A binder for the bacterial DUF4065 domain-containing protein faced a problem of mixed chemistry. The site, built from helices and loops, placed aromatic and aliphatic groups among charged and polar ones. Covering the former can release ordered water, whereas burying the latter is costly unless their hydrogen bonds are replaced.

Target sequence: MTIDALDNGRYSVFEIANWFLSKESMTQKKLQKLCYYAQAWCYALNDYRLIDTVFEAWVHGPVSPALYDKFKSFGYNSIRLAGKYTVNIAEADIELLESVWETYGDHTGNALEALSHSEPPWIEARVGYAPNERCNVPISVESMKKYYLSIYLGGDS

Starting minibinder, 67 residues: MSLKEKLSGKSFFKMIAKKETKDFIYEIREYNGRYVLLIYPKSNKEEIIATLLLDEEELEIIKKILQ

This is the structural model for those sequences.
């Protein structure tokens, strides 16, 4: 069995989530996708694990179960933090998060869900599952690195 | 260069069809030659009913139905 147990993420998923929530209030669906894209692009561009979580190939796109459990009480409503939280994120990592926010942050959670369904990392993890079938297969780190680096380098030849 | 700048020269996740029925919204979105159908209620757009990756035959069927 191959696992990434020796490669801890730099930040908890809650630290990264709080960073995005400091930009604006949003639904859990949108928050999950933004955190997913931060993880995926960090693997692709910087070749390290930004977030100490695993994203699974759920019906509605990539989801961190830990983040889901934290915010499931909001249902479909926008998340409201109880207070202000300081997040101590290194400058280079903030540059990545700002880029993710600029790229994806003006899209709805539904739009981001649909985008993830069109991308190999989620698609590959779903192989063997019906479209509406519950799936908790981890999205492959190798697939994230390969796909997102390829589109960054101009894979649309 | 930002990710947005790197990705901006090509179609970035475009909506190619959107139809409303009495209670639901149907969208087809496209990225890199792949098509996704979204179905959600007008009463709560976050309560998605379906998000389905379409193959070529399914796309043509759904587009005809949504005309």
């Amino acid at each position: 069995m191959t696992i990434d147990a020796l490669d801890n993420g730099r930040y908890s998923v809650f630290e990264i989530a709080n960073w995005f929530l400091s930009k604006e209030s949003m639904t859990q669906k949108k928050l999950q996708k933004l955190c997913y894209y931060a993880q995926a692009w960090c693997y692709a561009l910087n070749d390290y694990r930004l977030i100490d979580t695993v994203f699974e190939a759920w019906v509605h796109g990539p989801v961190s179960p830990a983040l889901y459990d934290k915010f499931k009480s909001f249902g479909y409503n926008s998340i409201r933090l109880a207070g202000k939280y300081t997040v101590n994120i290194a400058e280079a990592d903030i540059e990545l998060l700002e880029s993710v926010w600029e790229t994806y942050g003006d899209h709805t959670g539904n739009a981001l869900e649909a985008l993830s369904h069109s991308e190999p990392p989620w698609i590959e993890a779903r192989v063997g599952y019906a479209p509406n079938e519950r799936c908790n297969v981890p999205i492959s780190v190798e697939s994230m690195k390969k796909y997102y680096l390829s589109i960054y380098l101009g894979g649309d030849s | 260069m930002s990710l947005k700048e790197k990705l901006s020269g090509k179609s970035f996740f475009k909506m190619i069809a959107k139809k409303e029925t009495k209670d639901f919204i149907y969208e087809i979105r496209e990225y890199n030659g792949r098509y996704v159908l979204l179905i959600y209620p007008k009463s709560n757009k976050e309560e998605i009913i379906a998000t389905l990756l379409l193959d070529e035959e399914e796309l043509e069927i759904i587009k005809k139905i949504l005309q």

All structures and outcomes here were computed, and none was measured. The binder began with its first helix against target Trp41, Ser99, Thr103 and Tyr152, its strands across target Ala111, Ala114 and Leu115, and a loop near target His60 and Tyr76. Each design was made from, and compared with, the best so far, called the working design. Mutations always refer to the binder.

The first design, p.Leu3Ile, left predicted affinity about the same and was not kept. In the first helix, leucine had touched target Trp41, Ser99, Val100 and Tyr152. Isoleucine exchanged Val100 and Tyr152 for Leu45 and Thr103 and added a backbone hydrogen bond to Ser99, apparently an even trade.

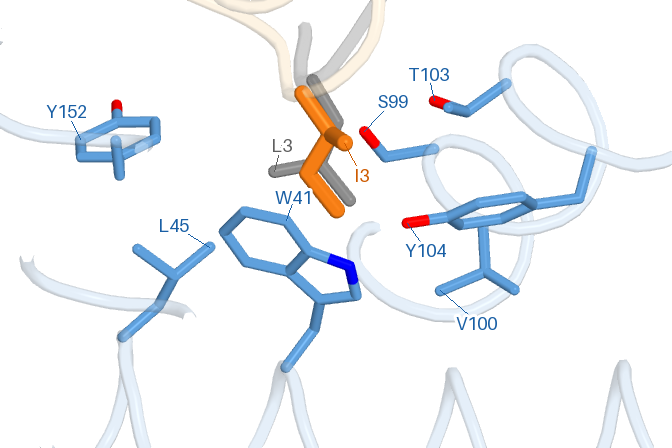
The p.Leu3Ile site, with the old side chain gray, the new one orange, and target residues including Trp41, Leu45 and Ser99 blue. Only one of the repeated predictions is pictured each time, with dashes for its possible hydrogen bonds; the description keeps to bonds found in a majority of the models.

With p.Asn32Tyr, predicted affinity was much lower. This loop asparagine had only grazed target Tyr147 and Ile151. The mutant could not be placed reliably on the target, so a poor fit for the larger ring remained conjecture.

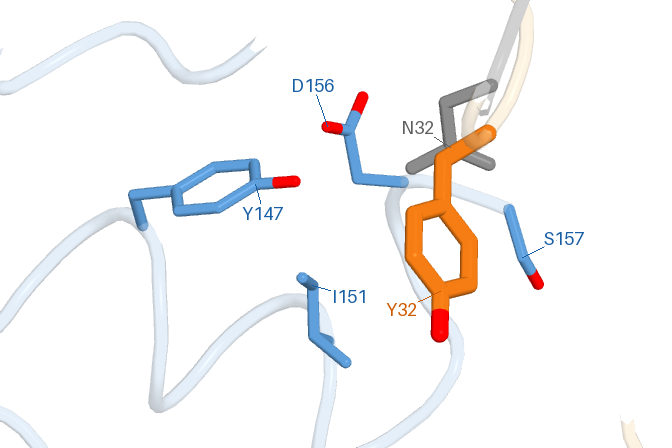
The p.Asn32Tyr site with target Tyr147, Ile151, Asp156 and Ser157.

The combination p.Phe13Lys+p.Leu38Lys+p.Glu60Lys was a far poorer predicted binder. Loop residue Phe13 had rested on target Ala111 and Leu115, and strand residue Leu38 on target Asn110 and Ala114, while Glu60, in the second helix, had no lasting contact. No dependable binding geometry emerged. Placing charges on a largely nonpolar surface was a plausible cause, though no mutation was tested alone.

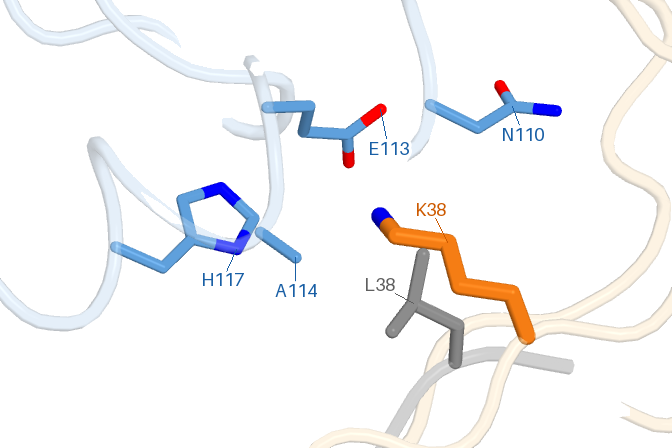
The p.Leu38Lys site with target Asn110, Glu113, Ala114 and His117.

Predicted affinity was lower for p.Glu47Phe. The loop glutamate had lain against target Tyr76. Although aromatic rings often pair well, the phenylalanine design yielded no trustworthy complex in which to look for such a pairing.

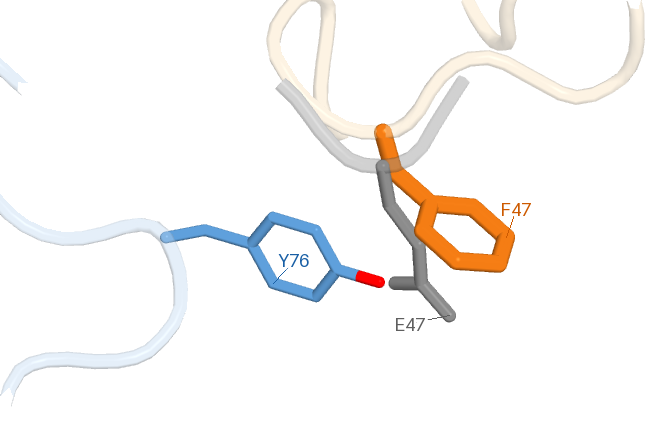
The p.Glu47Phe site beside target Tyr76.

The p.Lys4Gln design was expected to be a weaker binder. From the first helix, lysine had contacted target Glu102 and Thr103, with a backbone hydrogen bond to the latter. The mutant's placement was uncertain, but removing a positive charge near Glu102 may have cost some attraction.

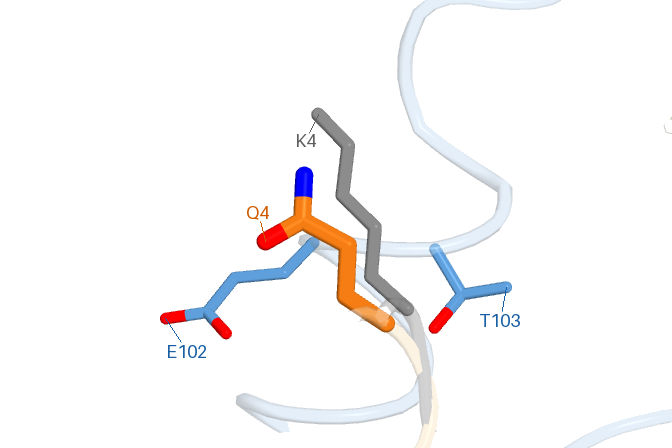
The p.Lys4Gln site with target Glu102 and Thr103.

For p.Glu47Arg, predicted affinity was higher, and this became the working design. Arginine lay against target Tyr76 just as glutamate had, so the contacts alone did not explain the gain. Its positive guanidinium group may have suited the tyrosine ring better than either a carboxylate or a neutral phenyl group.

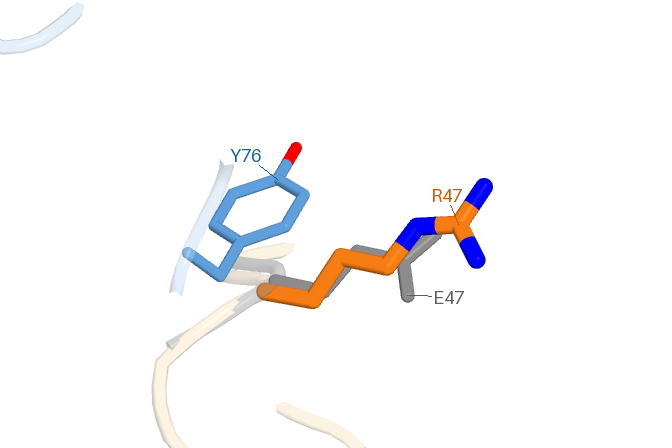
The p.Glu47Arg site beside target Tyr76.

At the neighboring loop position, p.Ile48Thr gave a better predicted binder and was carried forward. Isoleucine had pressed against target His60 and Glu113 with a side chain unable to hydrogen-bond. Threonine formed hydrogen bonds with target Lys29, His60 and Glu113, and binder Glu46 gained others to target Thr27 and Lys29. Binder Phe12 lost contact with target Leu115, but satisfying the polar cluster probably outweighed that loss.

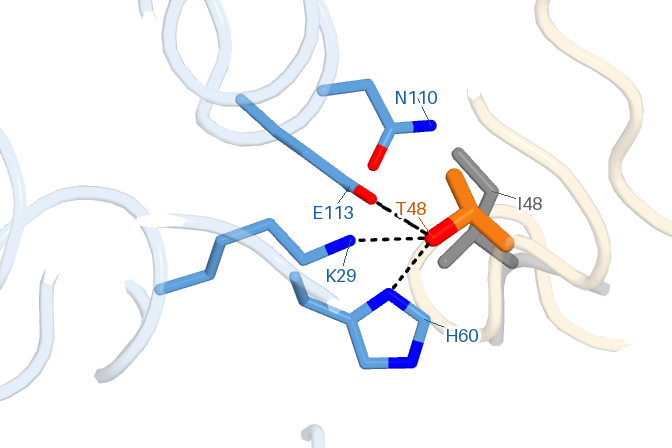
The p.Ile48Thr site with target Lys29, His60, Asn110 and Glu113.

The design p.Phe13Asp+p.Tyr31Lys+p.Thr51Ile was expected to be a much weaker binder. Aspartate stayed against target His107, where Phe13 now sat. On the strands, Lys31 traded tyrosine's contact with target Leu115 for a hydrogen bond to Ser118, and Ile51 lacked threonine's bond to target Glu113. The binder shifted, and its Arg34 and Leu52 lost their respective holds on target Ser118 and Pro131. Lost nonpolar cover and an unpartnered glutamate could both have contributed.

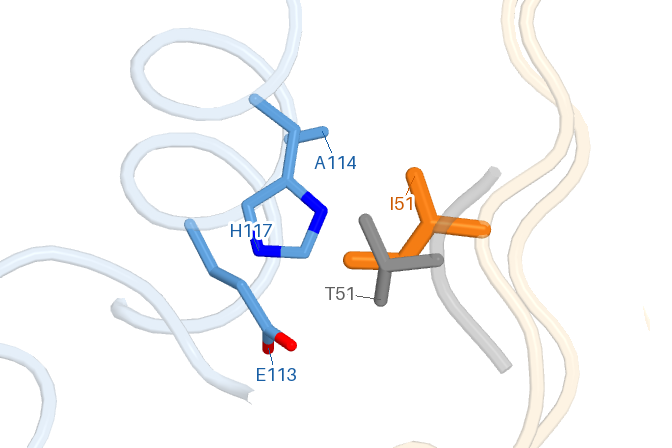
The p.Thr51Ile site with target Glu113, Ala114 and His117.

Predicted affinity hardly moved with p.Arg34Lys, which was not adopted. In the third strand, arginine had touched target Ser118 and hydrogen-bonded to its backbone. Lysine preserved the contact without the bond, suggesting that this bond added little.

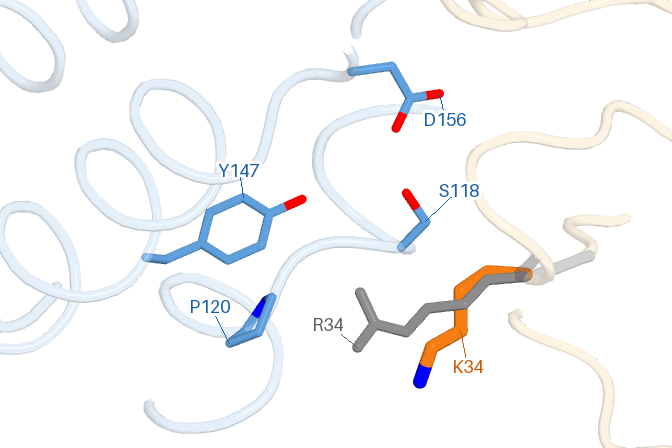
The p.Arg34Lys site with target Ser118, Pro120, Tyr147 and Asp156.

The mutation p.Leu52Met made a far poorer predicted binder. Leucine, in the fourth strand, had rested on target Pro131, whereas methionine found no stable partner. Binder Thr48 also lost its hydrogen bond to target His60, and binder Glu46 no longer packed against target Lys29 and Tyr76. The branched leucine may have helped to position the nearby loop in a way that flexible methionine could not.

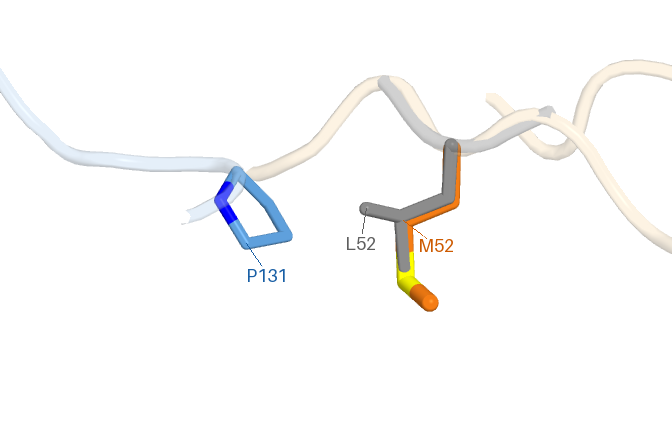
The p.Leu52Met site beside target Pro131.

With p.Phe13Trp, the design was expected to be a much weaker binder. Phenylalanine had contacted target His107, and the tryptophan version had no reliable modelled arrangement. The indole may have been too bulky, although no structure established a clash.

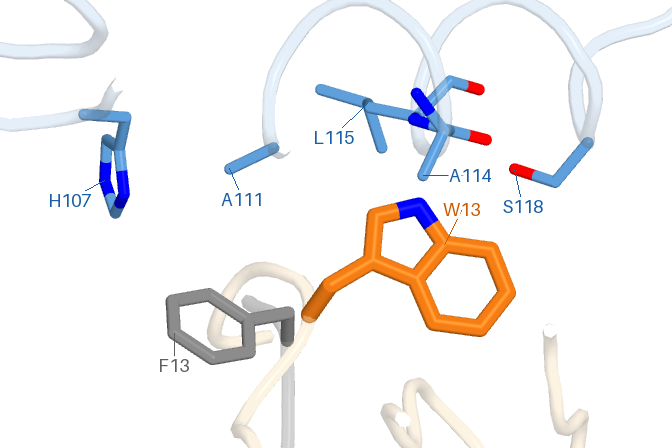
The p.Phe13Trp site with target His107, Ala111, Ala114 and Leu115.

Predicted affinity was higher with p.Leu7Met+p.Phe13Leu+p.Arg29Trp, and all three mutations entered the working design. Helical Leu7 had made only glancing contacts, but methionine settled against target Trp41, Ser99, Val100 and Thr103. Leu13 retained target His107 and also reached Ala111 and Leu115. In the second strand, Trp29 extended arginine's contact with target Ala111 to Ala114. Binder Leu3 lost target Trp41, and binder Lys4 its backbone bond to target Thr103. Fuller nonpolar packing probably compensated, though the credit could not be divided among the mutations.

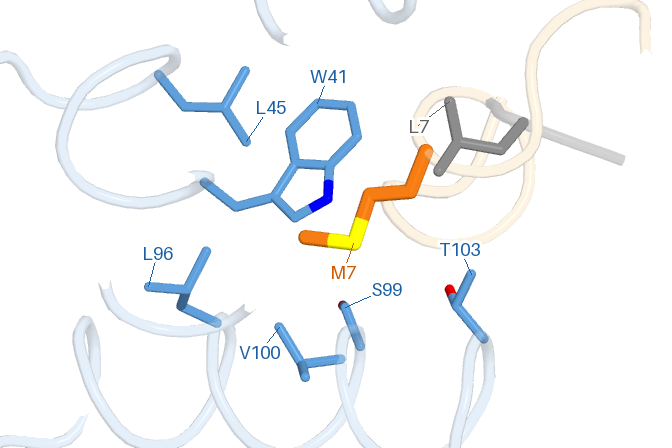
The p.Leu7Met site, with the old binder laid onto the new pose, among target Trp41, Ser99, Val100 and Thr103.

The design p.Leu3Ile+p.Tyr31Trp+p.Glu46Ala had much lower predicted affinity. Ile3 retained target Ser99 but lost Leu45 and Tyr152, while Trp31 stayed on target Leu115. Loop residue Ala46 gave up glutamate's hydrogen bond to target Thr27. Binder Leu13 also lost target Leu115, and binder Leu53 moved from target Ile123 to Ser118. The larger ring at 31 might have disturbed this packing, but its effect was not isolated.

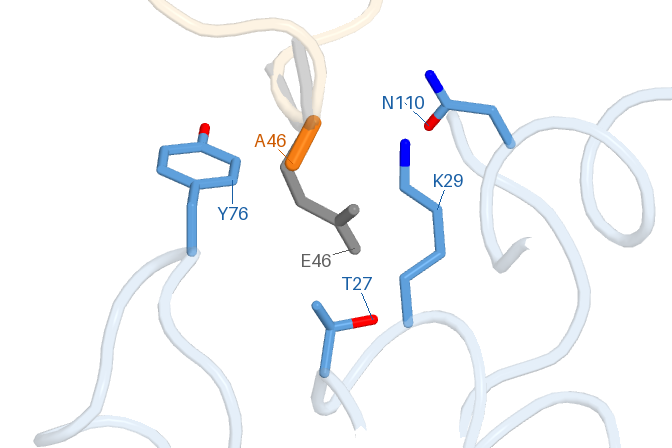
The p.Glu46Ala site in the combined design, with target Thr27, Lys29 and Tyr76.

Alone, p.Glu46Ala left predicted affinity essentially unchanged and was set aside. Alanine again lost the bond to target Thr27 while preserving the backbone bond to target Lys29 and the contact with Tyr76. The carboxylate thus appeared dispensable, and the preceding decline probably involved the other mutations or their combination.

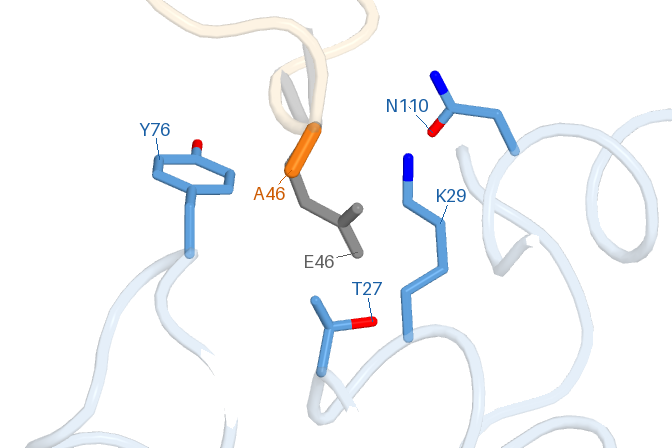
The p.Glu46Ala site as a single mutation, with target Thr27, Lys29 and Tyr76.

Repeated in the current working design, p.Arg34Lys gave a comparable predicted binder and was not retained. Lysine still touched target Ser118 without arginine's hydrogen bond. Binder Leu3 lost target Leu45 and binder Val36 lost target Ser118, at no evident cost.

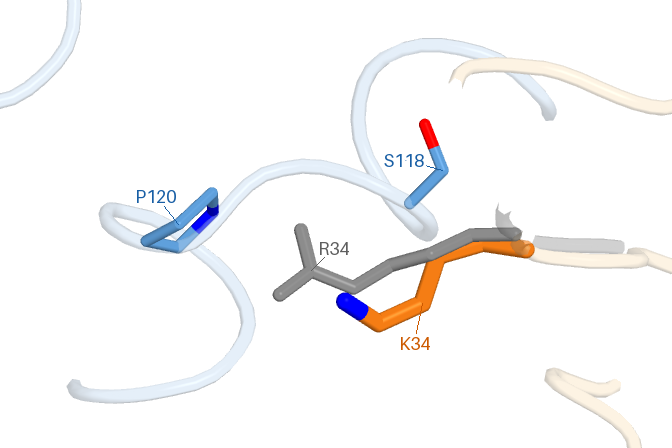
The p.Arg34Lys site with target Ser118 and Pro120.

For p.Leu3Tyr, predicted affinity was about level, and leucine stayed. Tyrosine retained target Leu45 and Ser99, exchanged Tyr152 for Glu95 and Leu96, and hydrogen-bonded to target Asn46. As with isoleucine, different contacts brought no net benefit, suggesting a tolerant position.

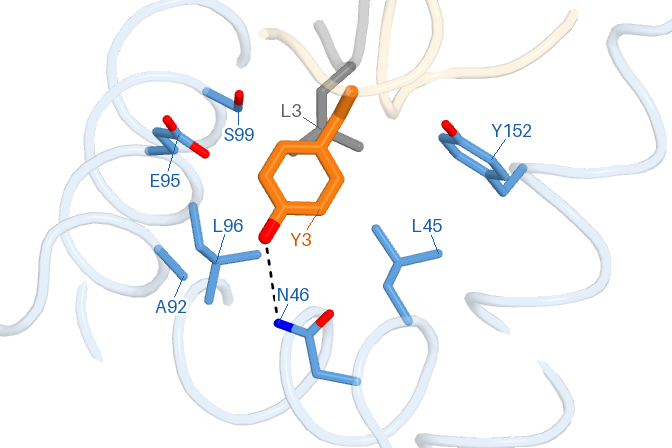
The p.Leu3Tyr site with target Leu45, Asn46, Glu95, Leu96 and Ser99.

The combination p.Met7Tyr+p.Lys10Tyr+p.Thr48Leu was a much poorer predicted binder. Tyr7 gained a hydrogen bond to target Tyr104 but left Ser99 and Val100. Loop residue Tyr10 lost lysine's bond to the backbone of target Gly154 and merely brushed Ser150. Leu48 forfeited the hydrogen bonds to target Lys29, His60 and Glu113. The earlier comparison with isoleucine made that loss a likely contributor, without clearing either tyrosine.

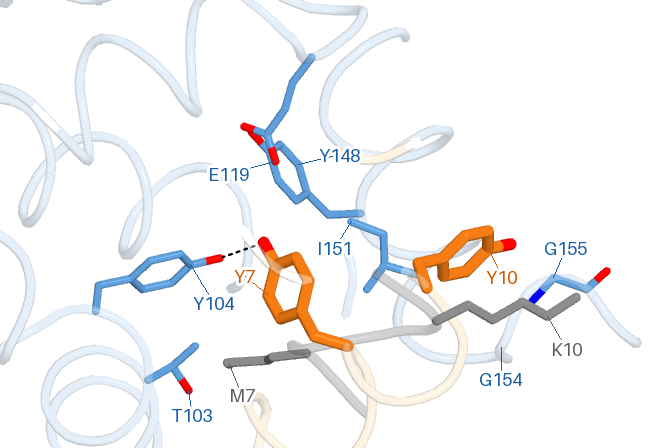
The p.Met7Tyr and p.Lys10Tyr sites, with the old binder laid onto the new pose, near target Thr103, Tyr104, Ile151 and Gly154.

Predicted affinity was far lower for p.Lys6Arg+p.Val36Arg+p.Leu38Ile. Helical Lys6 had contacted target Tyr152. In the third strand, Val36 had covered target Ala114, His117 and Ser118, and Leu38 had covered target Asn110 and Ala114. No credible complex was obtained. A long, charged arginine might have fitted badly in valine's place, but the mutations were not separated.

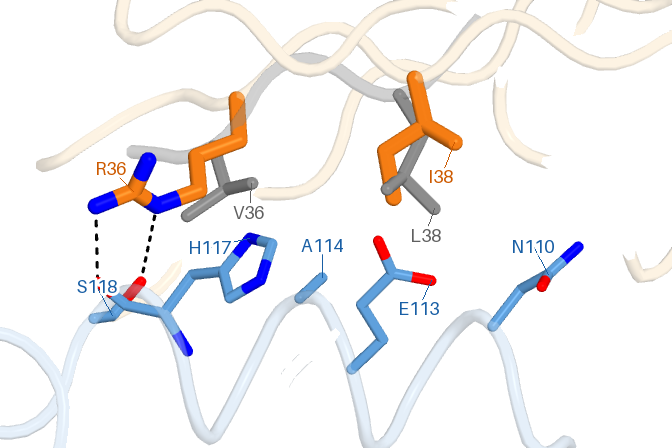
The p.Val36Arg and p.Leu38Ile sites with target Asn110, Ala114, His117 and Ser118.

The best design overall carried p.Leu7Met+p.Phe13Leu+p.Arg29Trp+p.Glu47Arg+p.Ile48Thr. It was expected to be a much stronger binder than the starting protein, and its interface was modelled with confidence.

Final sequence: MSLKEKMSGKSFLKMIAKKETKDFIYEIWEYNGRYVLLIYPKSNKERTIATLLLDEEELEIIKKILQ

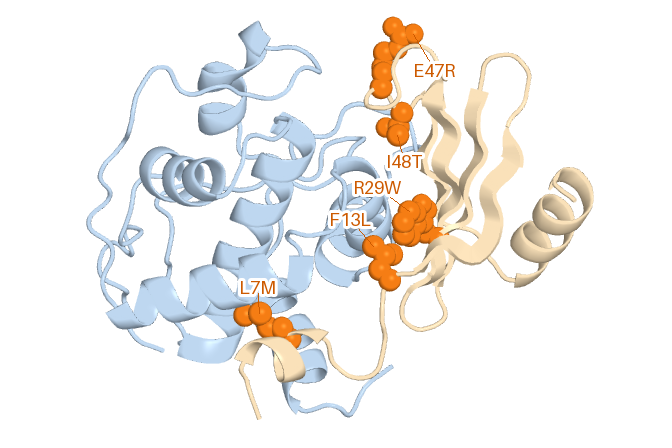
The whole final complex, with the target pale blue, the binder pale orange and the side chains that differ from the start as orange spheres.

Taken together, the predictions favored matching each part of the site with its own chemistry. Around target Lys29, His60 and Glu113, they favored a small hydrogen-bonding side chain, threonine, at binder position 48, with binder Thr51 also bonding to Glu113. They preferred arginine at binder 47 beside target Tyr76, lysine at binder 4 near target Glu102, and leucine at binder 52 on target Pro131. Nonpolar packing was favored through Met7, Leu13 and Trp29 as a set, the first against target Trp41 and Val100 and the others over target Ala111, Ala114 and Leu115, alongside binder Tyr31, Val36 and Leu38. Binder positions 3, 34 and 46 tolerated the single substitutions tried.

The predictions argued against tryptophan at binder 13, tyrosine at 32, phenylalanine at 47, glutamine at 4, methionine at 52 and a purely hydrocarbon side chain at 48. Less certainly, since the evidence came from combined mutations, they also disfavored new charges at binder positions 13, 31, 36 and 38, which covered the target's alanine and leucine surface.